The target was a glutaredoxin family protein from a Spirochaetaceae bacterium.

Target sequence: MPHQPESQDSLRYTDVNGSNNSNNVTVFALQRCGPCRDAKAFLDAHDVAYRYITVDWQLPDTRHAIKQRLEQAHGTRPIYPAIEVNGTLHFGFDAEQWTRLLDLGNGP

Starting minibinder sequence: SSSDDEVYKENLNYFKEKLKLSKEAQKIVDEAIEKKEKDIYKVLFKIYKKNKDDKEIKKIIEEIAYDQFDGSFNFEELEKEEEED

Folding the sequences together gives this model.
Amino acid sequence: MPHQPESQDSLRYTDVNGSNNSNNVTVFALQRCGPCRDAKAFLDAHDVAYRYITVDWQLPDTRHAIKQRLEQAHGTRPIYPAIEVNGTLHFGFDAEQWTRLLDLGNGP
Amino acid sequence: SSSDDEVYKENLNYFKEKLKLSKEAQKIVDEAIEKKEKDIYKVLFKIYKKNKDDKEIKKIIEEIAYDQFDGSFNFEELEKEEEED
Repeated sequence: MPHQPESQDSLRYTDVNGSNNSNNVTVFALQRCGPCRDAKAFLDAHDVAYRYITVDWQLPDTRHAIKQRLEQAHGTRPIYPAIEVNGTLHFGFDAEQWTRLLDLGNGP
Repeated sequence: SSSDDEVYKENLNYFKEKLKLSKEAQKIVDEAIEKKEKDIYKVLFKIYKKNKDDKEIKKIIEEIAYDQFDGSFNFEELEKEEEED
């Protein structure tokens, strides 16, 4: 199998632990973003494990690579936050949608 | 992983490269680096305010905002908010 190229890993991120850890979850956010703060609070309240990436607090080359990936997946300019659940990207925070994506349904 | 100082400097150097024909922008960025102004949005907004009547510089600033921040800045709305204070 091809080895992933060793690159200088300049990616900045925070890994948040949580008991809801069956999914591979990454959040892409911006520093000045109300919906991003709402999304983080939602994930924290549901004890979800996730990686949090602030796209606009990266070295320029890293930022450009992330933005290119997000734009390709969205087909246009990204909507923040974006969440990647097990390799699939979703754009914008919606509590009902994220509940379904992460199997957090405890409602009636 | 990169330090906050490296990320900060490299992003401000990106502004300087894009705005290299504006001596005022160079001065503003150099002052921000010296003061370690952590809010790089404020740096770009200050450059915008000092150069908003220069259509070529304004266009470059808008390109930087789109490229770096995905357009999360709306400088015209930010300027109006300051005037309301």

All structures and changes in binding described here were computed, not measured.

## Variant 1: Glu10Ala

Glu10Ala tightened the binder's predicted hold on the target and was carried forward. In the binder's first helix, Glu10 had rested against target Leu59 and Pro60. Alanine kept only the Pro60 contact, while binder Val7 gained one with target Arg12. A small, uncharged side chain may have suited this nonpolar patch better than a carboxylate.

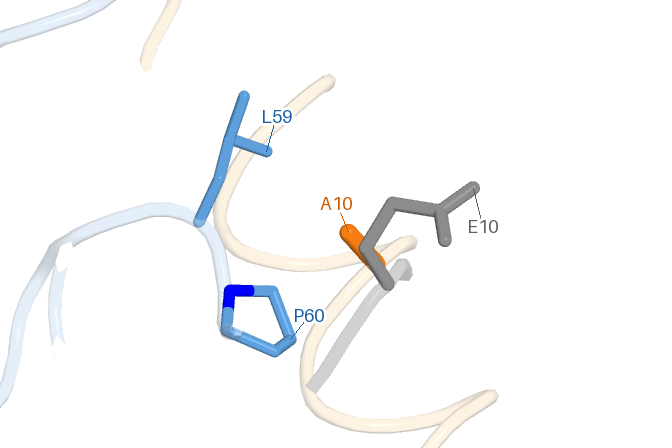
Glu10Ala beside target Leu59 and Pro60, with the old side chain in gray, the new one in orange and target residues in blue. In every panel, a dashed line is a polar contact in that particular model; the text goes by what most predictions agree on, which may be fewer bonds.

## Variant 2: Ser2Trp

With Ser2Trp, predicted binding came out weaker than for the parent, which was retained. In the binder's N-terminal loop, Ser2 had lain against target Arg12 and Leu59, its backbone hydrogen-bonded to Arg12. Tryptophan preserved that bond and the Leu59 contact and reached target Ser10, but no longer packed against Arg12, perhaps because of its bulk.

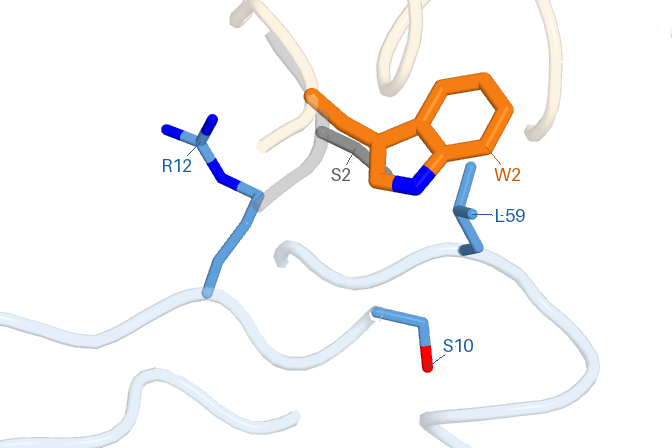
Ser2Trp with target Ser10, Arg12 and Leu59.

## Variant 3: Ser2Pro

Ser2Pro improved modelled binding, and this variant became the parent. Proline added a contact with target Ser10 while keeping all of serine's interactions with Arg12 and Leu59. Its compact ring probably fitted among the three residues and may also have stiffened the terminus. Elsewhere, binder Asp70 came against target Leu30.

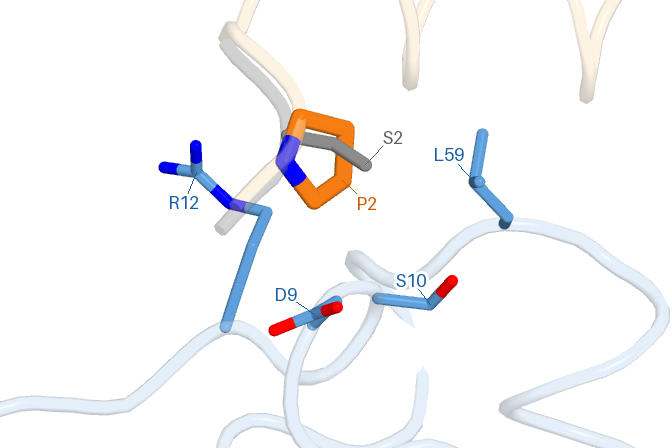
Ser2Pro with target Asp9, Ser10, Arg12 and Leu59.

## Variant 4: Pro2Leu

Pro2Leu appeared detrimental to predicted binding, so proline stayed. Like tryptophan, leucine touched target Ser10 and Leu59 and kept the backbone hydrogen bond, but lost the packing against Arg12. This suggested that shape mattered more here than hydrophobicity alone.

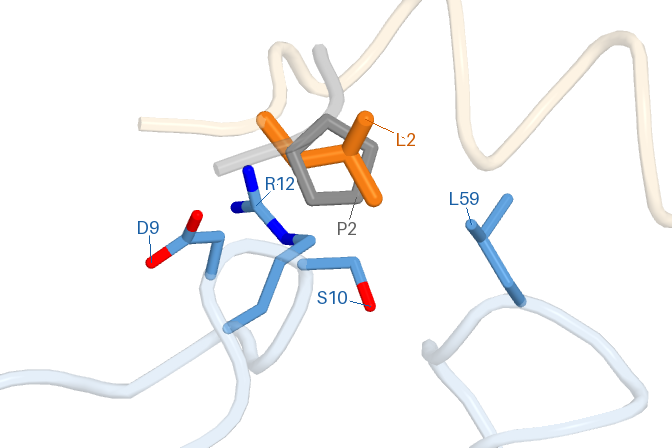
Pro2Leu with target Asp9, Ser10, Arg12 and Leu59.

## Variant 5: Gln68Lys

Given Gln68Lys, the variant was expected to fall short of the parent in binding, and it was discarded. From the binder's fourth helix, Gln68 had hydrogen-bonded to both the backbone of target Asp56 and target Arg63. Lysine kept the first bond but could not accept one from arginine, and the positive charge it placed beside Arg63 was probably repulsive.

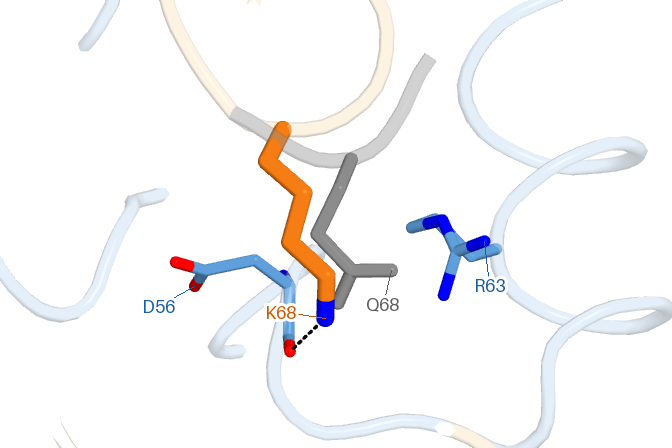
Gln68Lys with target Asp56 and Arg63.

## Variant 6: Phe69Tyr

Phe69Tyr left the predicted grip on the target about as it was and was not adopted. Phe69, also in the fourth helix, had only grazed target Leu30 and Asp56. Tyrosine did the same and brushed Lys67, its hydroxyl finding no steady partner. Neighbouring binder Asp70 traded its contact with target Leu30 for a salt bridge to target Lys67.

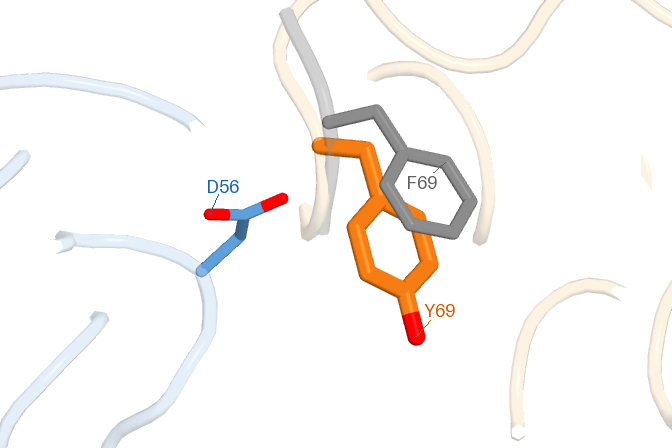
Phe69Tyr with target Asp56.

## Variant 7: Tyr8Leu/Ile40Leu

With Tyr8Leu/Ile40Leu, computed binding came out stronger than for the parent, and both mutations were kept. These positions, in the binder's first and third helices, lay against target Trp57 before and after. Binder Lys38 now joined them, Phe69 settled against target Asp56, and Asp70 again exchanged target Leu30 for a salt bridge to Lys67. The leucines may have fitted the indole ring more snugly, but their separate contributions were unresolved.

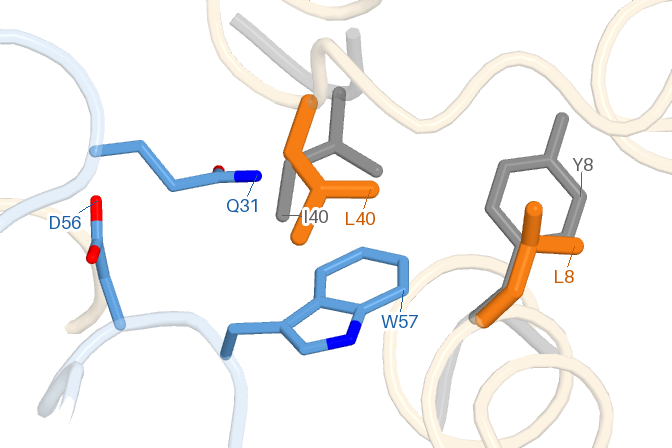
Tyr8Leu/Ile40Leu with target Gln31, Asp56 and Trp57.

## Variant 8: Glu37Asp/Ser72Gln

After Glu37Asp/Ser72Gln, modelled binding held roughly steady, and the parent was unchanged. Binder loop position 37 made no lasting target contact with either acid. In another loop, Ser72 had skimmed target Arg77, whereas the longer glutamine lay against target Leu30. Both positions seemed peripheral in this parent.

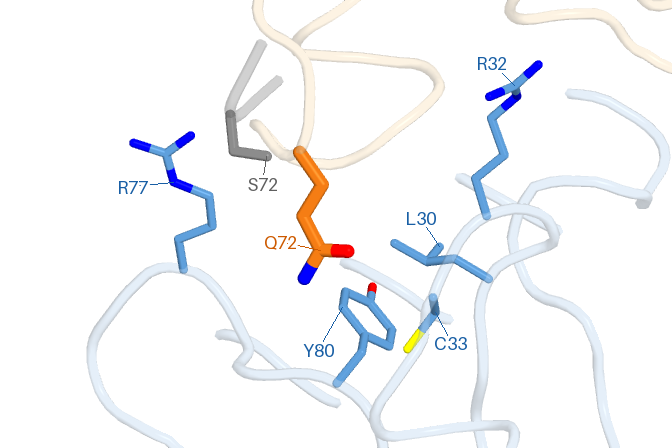
Ser72Gln with target Leu30, Arg32, Cys33, Arg77 and Tyr80.

## Variant 9: Asn11Tyr/Asp39Val/Phe69Asn

Asn11Tyr/Asp39Val/Phe69Asn appeared highly detrimental to predicted binding and was rejected. In the first helix, tyrosine reproduced asparagine's contacts with target Gln58, Pro60 and Arg63, but nearby binder Tyr14 lost its packing against target Pro60 and His64, possibly through crowding. Valine removed the loop salt bridge from position 39 to target Arg32, and Asn69 gave up the contact with target Asp56. New salt bridges from binder Asp67 and Asp70 evidently did not compensate, and no single mutation could be blamed.

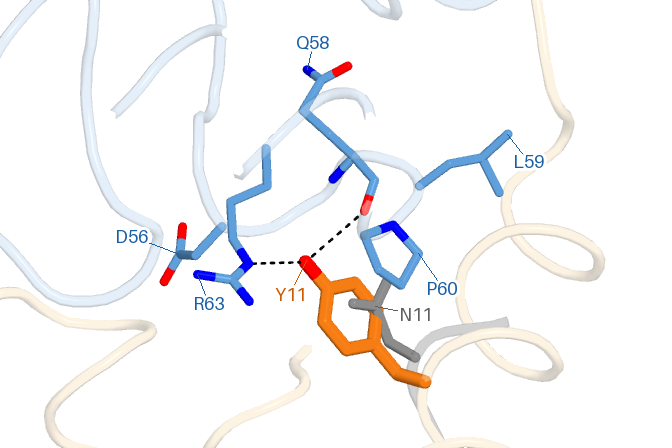
Asn11Tyr with target Asp56, Gln58, Leu59, Pro60 and Arg63.

## Variant 10: Lys38Pro/Asp39Glu/Phe73Tyr

Given Lys38Pro/Asp39Glu/Phe73Tyr, the variant was expected to surpass the parent in binding, and all three loop mutations were carried forward. Pro38 lost lysine's backbone hydrogen bond to target Gln31 and most of its contact with Trp57, while Glu39 lost the salt bridge to target Arg32. However, Tyr73 lay against Arg32, where phenylalanine had made no steady contact.

Binder Tyr41 left target Arg32, and the backbone of binder Ser72 bonded to it. Binder Asp70 gained a salt bridge to target Arg77, and Ser1 a hydrogen bond to the backbone of target Leu11. The benefit may have come from this broader rearrangement and could not be assigned to one mutation.

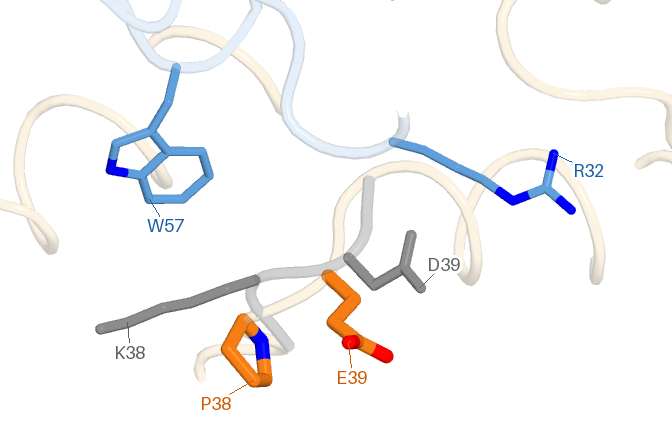
Lys38Pro/Asp39Glu with target Arg32 and Trp57.

## Variant 11: Ser72Asp

Ser72Asp loosened the modelled hold on the target, so serine was retained. Although an acid might seem a natural partner for target Arg32, aspartate formed no salt bridge and made only glancing contact. Loss of the backbone hydrogen bond from Ser72 to Arg32, acquired in the previous variant, probably outweighed new contacts elsewhere with target Gln31 and Trp57.

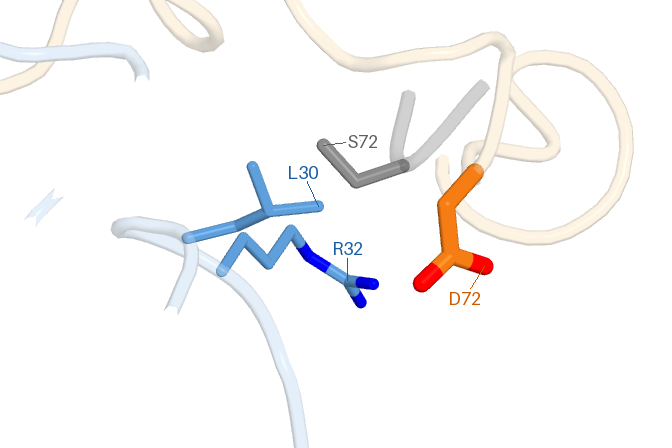
Ser72Asp with target Leu30 and Arg32.

## Variant 12: Gln68Asp/Phe69Tyr/Asp70His

With Gln68Asp/Phe69Tyr/Asp70His, predicted binding came out far weaker than for the parent, which remained in place. Asp68 bonded to target His64 instead of Asp56 and Arg63, and binder Asp67 also lost its bonds to Arg63. In the following loop, His70 packed against target Lys67, Arg77, Pro78 and Tyr80 but lacked aspartate's salt bridges to Lys67 and Arg77. Tyr69 kept the contact with target Asp56 and had been neutral alone, so disrupted polar pairing at positions 68 and 70 was the likelier cause.

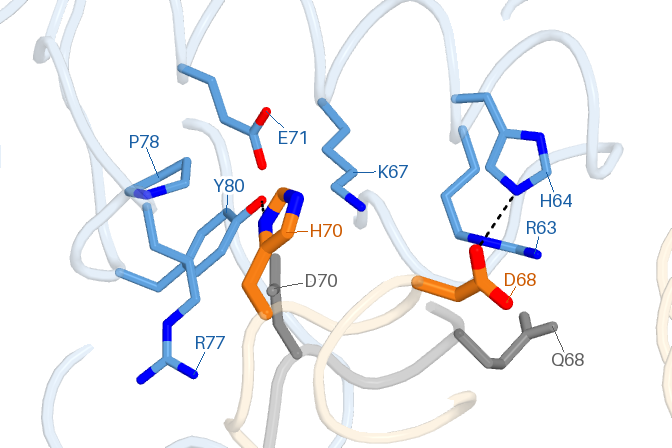
Gln68Asp/Asp70His with target Arg63, His64, Lys67, Glu71, Arg77, Pro78 and Tyr80.

## Variant 13: Ser1Ala/Val7Thr/Gln68Arg

Modelled binding deteriorated sharply with Ser1Ala/Val7Thr/Gln68Arg, and the variant was dropped. Ala1 replaced serine's bond to target Leu11 with a backbone bond to Asp9. Thr7 kept valine's contacts with target Arg12, Trp57 and Gln58, though with a more polar side chain. Arg68 lost both of glutamine's hydrogen bonds and set a positive charge beside target Arg63, which also lost its bond to binder Asn11. The resemblance to Gln68Lys implicated repulsion, without excluding the other mutations.

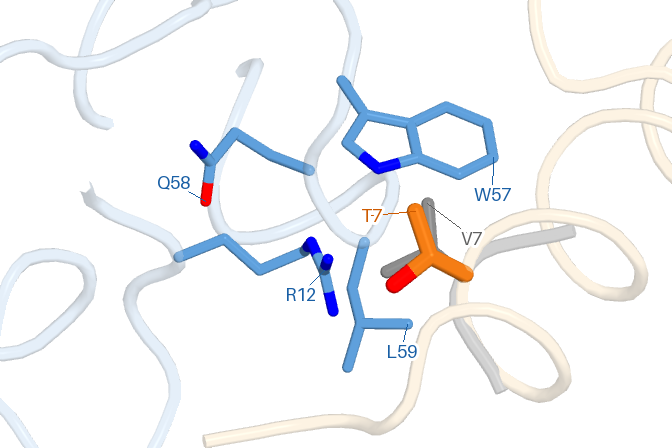
Val7Thr with target Arg12, Trp57, Gln58 and Leu59.

## Variant 14: Pro2Phe/Tyr73Arg

Pro2Phe/Tyr73Arg appeared very damaging to computed binding and was not kept. Like the other large residues at position 2, phenylalanine failed to pack against target Arg12, and binder Ser1 and Ala10 lost their contacts with target Leu11 and Pro60, respectively. Arg73 still touched target Arg32 but brought like charges together. Either change could have contributed.

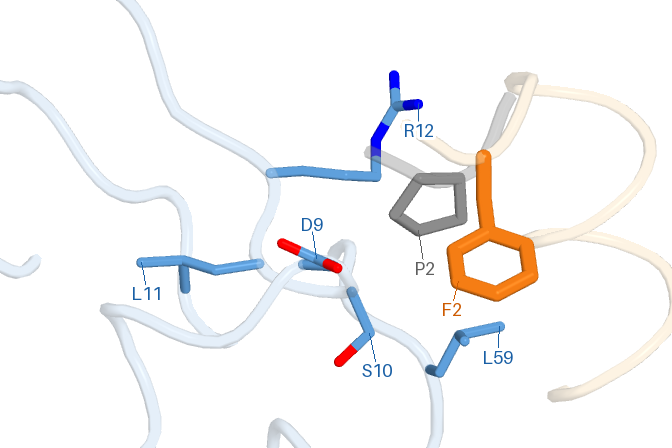
Pro2Phe with target Asp9, Ser10, Leu11, Arg12 and Leu59.

## Variant 15: Val7Ala/Asp70Glu

Given Val7Ala/Asp70Glu, the variant was expected to bind far less well than the parent and was set aside. Ala7 no longer reached target Gln58, and in the same helix binder Asp4 lost its hydrogen bond to target Trp57 and Ala10 its contact with Pro60. Glu70 kept both salt bridges and touched target Leu30 but lost the hydrogen bond to Tyr80. Side-chain length may have mattered at either site, even with charge conserved.

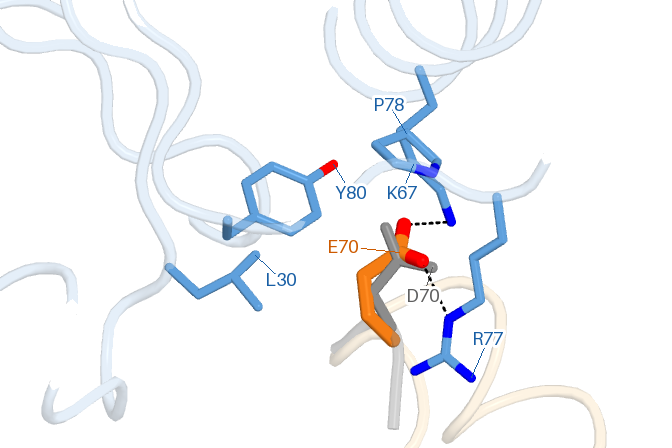
Asp70Glu with target Leu30, Lys67, Arg77, Pro78 and Tyr80.

## Variant 16: Tyr66Asp

Tyr66Asp left predicted binding essentially unchanged, and the parent was retained. In the fourth helix, Tyr66 had lain against target Arg77, its backbone bonded to target Lys67. Aspartate replaced these interactions with a salt bridge to Arg77, while binder Asp70 lost its backbone bond to that arginine. The gain and losses apparently cancelled.

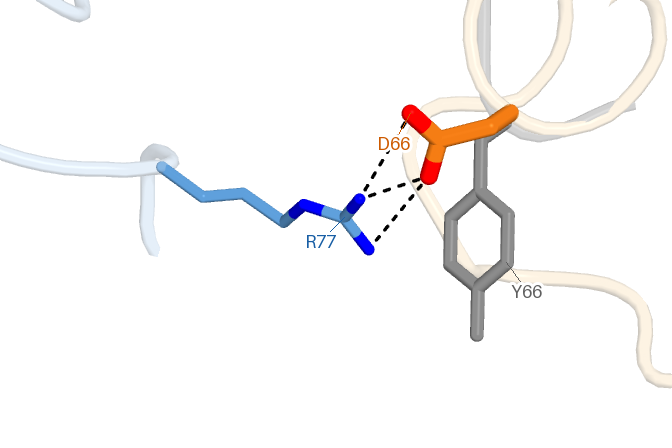
Tyr66Asp with target Arg77.

## Final design and target preferences

The best design was variant 10, carrying Ser2Pro/Tyr8Leu/Glu10Ala/Lys38Pro/Asp39Glu/Ile40Leu/Phe73Tyr. It was predicted to bind far better than the starting design, through a confidently modelled interface.

Final sequence: SPSDDEVLKANLNYFKEKLKLSKEAQKIVDEAIEKKEPELYKVLFKIYKKNKDDKEIKKIIEEIAYDQFDGSYNFEELEKEEEED

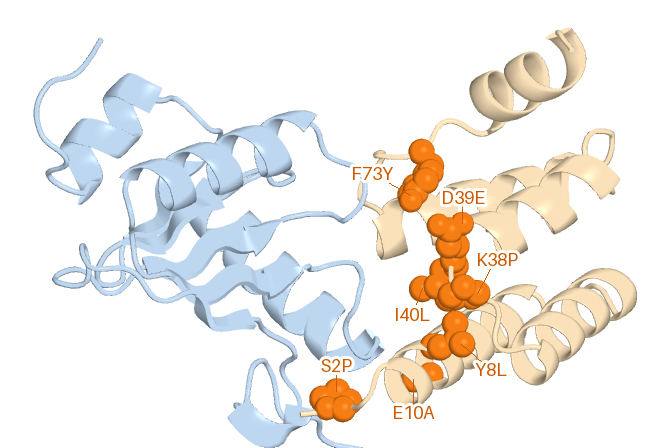
The final complex, with the target in pale blue, the binder in pale orange and side chains that differ from the start as orange spheres.

Around target Arg12 and Trp57 to Pro60, the predictions favored compact, nonpolar binder side chains: proline at position 2, alanine at 10 and, tested as a pair, leucines at 8 and 40. Binder Val7 completed this patch, with Asp4, Asn11 and Tyr14 supplying hydrogen bonds around it.

Along the target's basic surface, they favored well-placed acids and hydrogen-bond acceptors. Binder Asp67 and Gln68 engaged target Arg63, and Asp70 engaged target Lys67, Arg77 and Tyr80. Binder Tyr73 and the backbone of Ser72 met target Arg32. Binder position 66 tolerated tyrosine or aspartate, and position 69 either phenylalanine or tyrosine.

The predictions argued against large residues at binder position 2, positive charge at 68 and probably 73, and aspartate at 72. Every variant that replaced Val7, Asn11 or Asp70 also fared much worse in the models, although each carried other mutations. Added acids were not automatically favored near the target's arginines, particularly where they cost an existing hydrogen bond.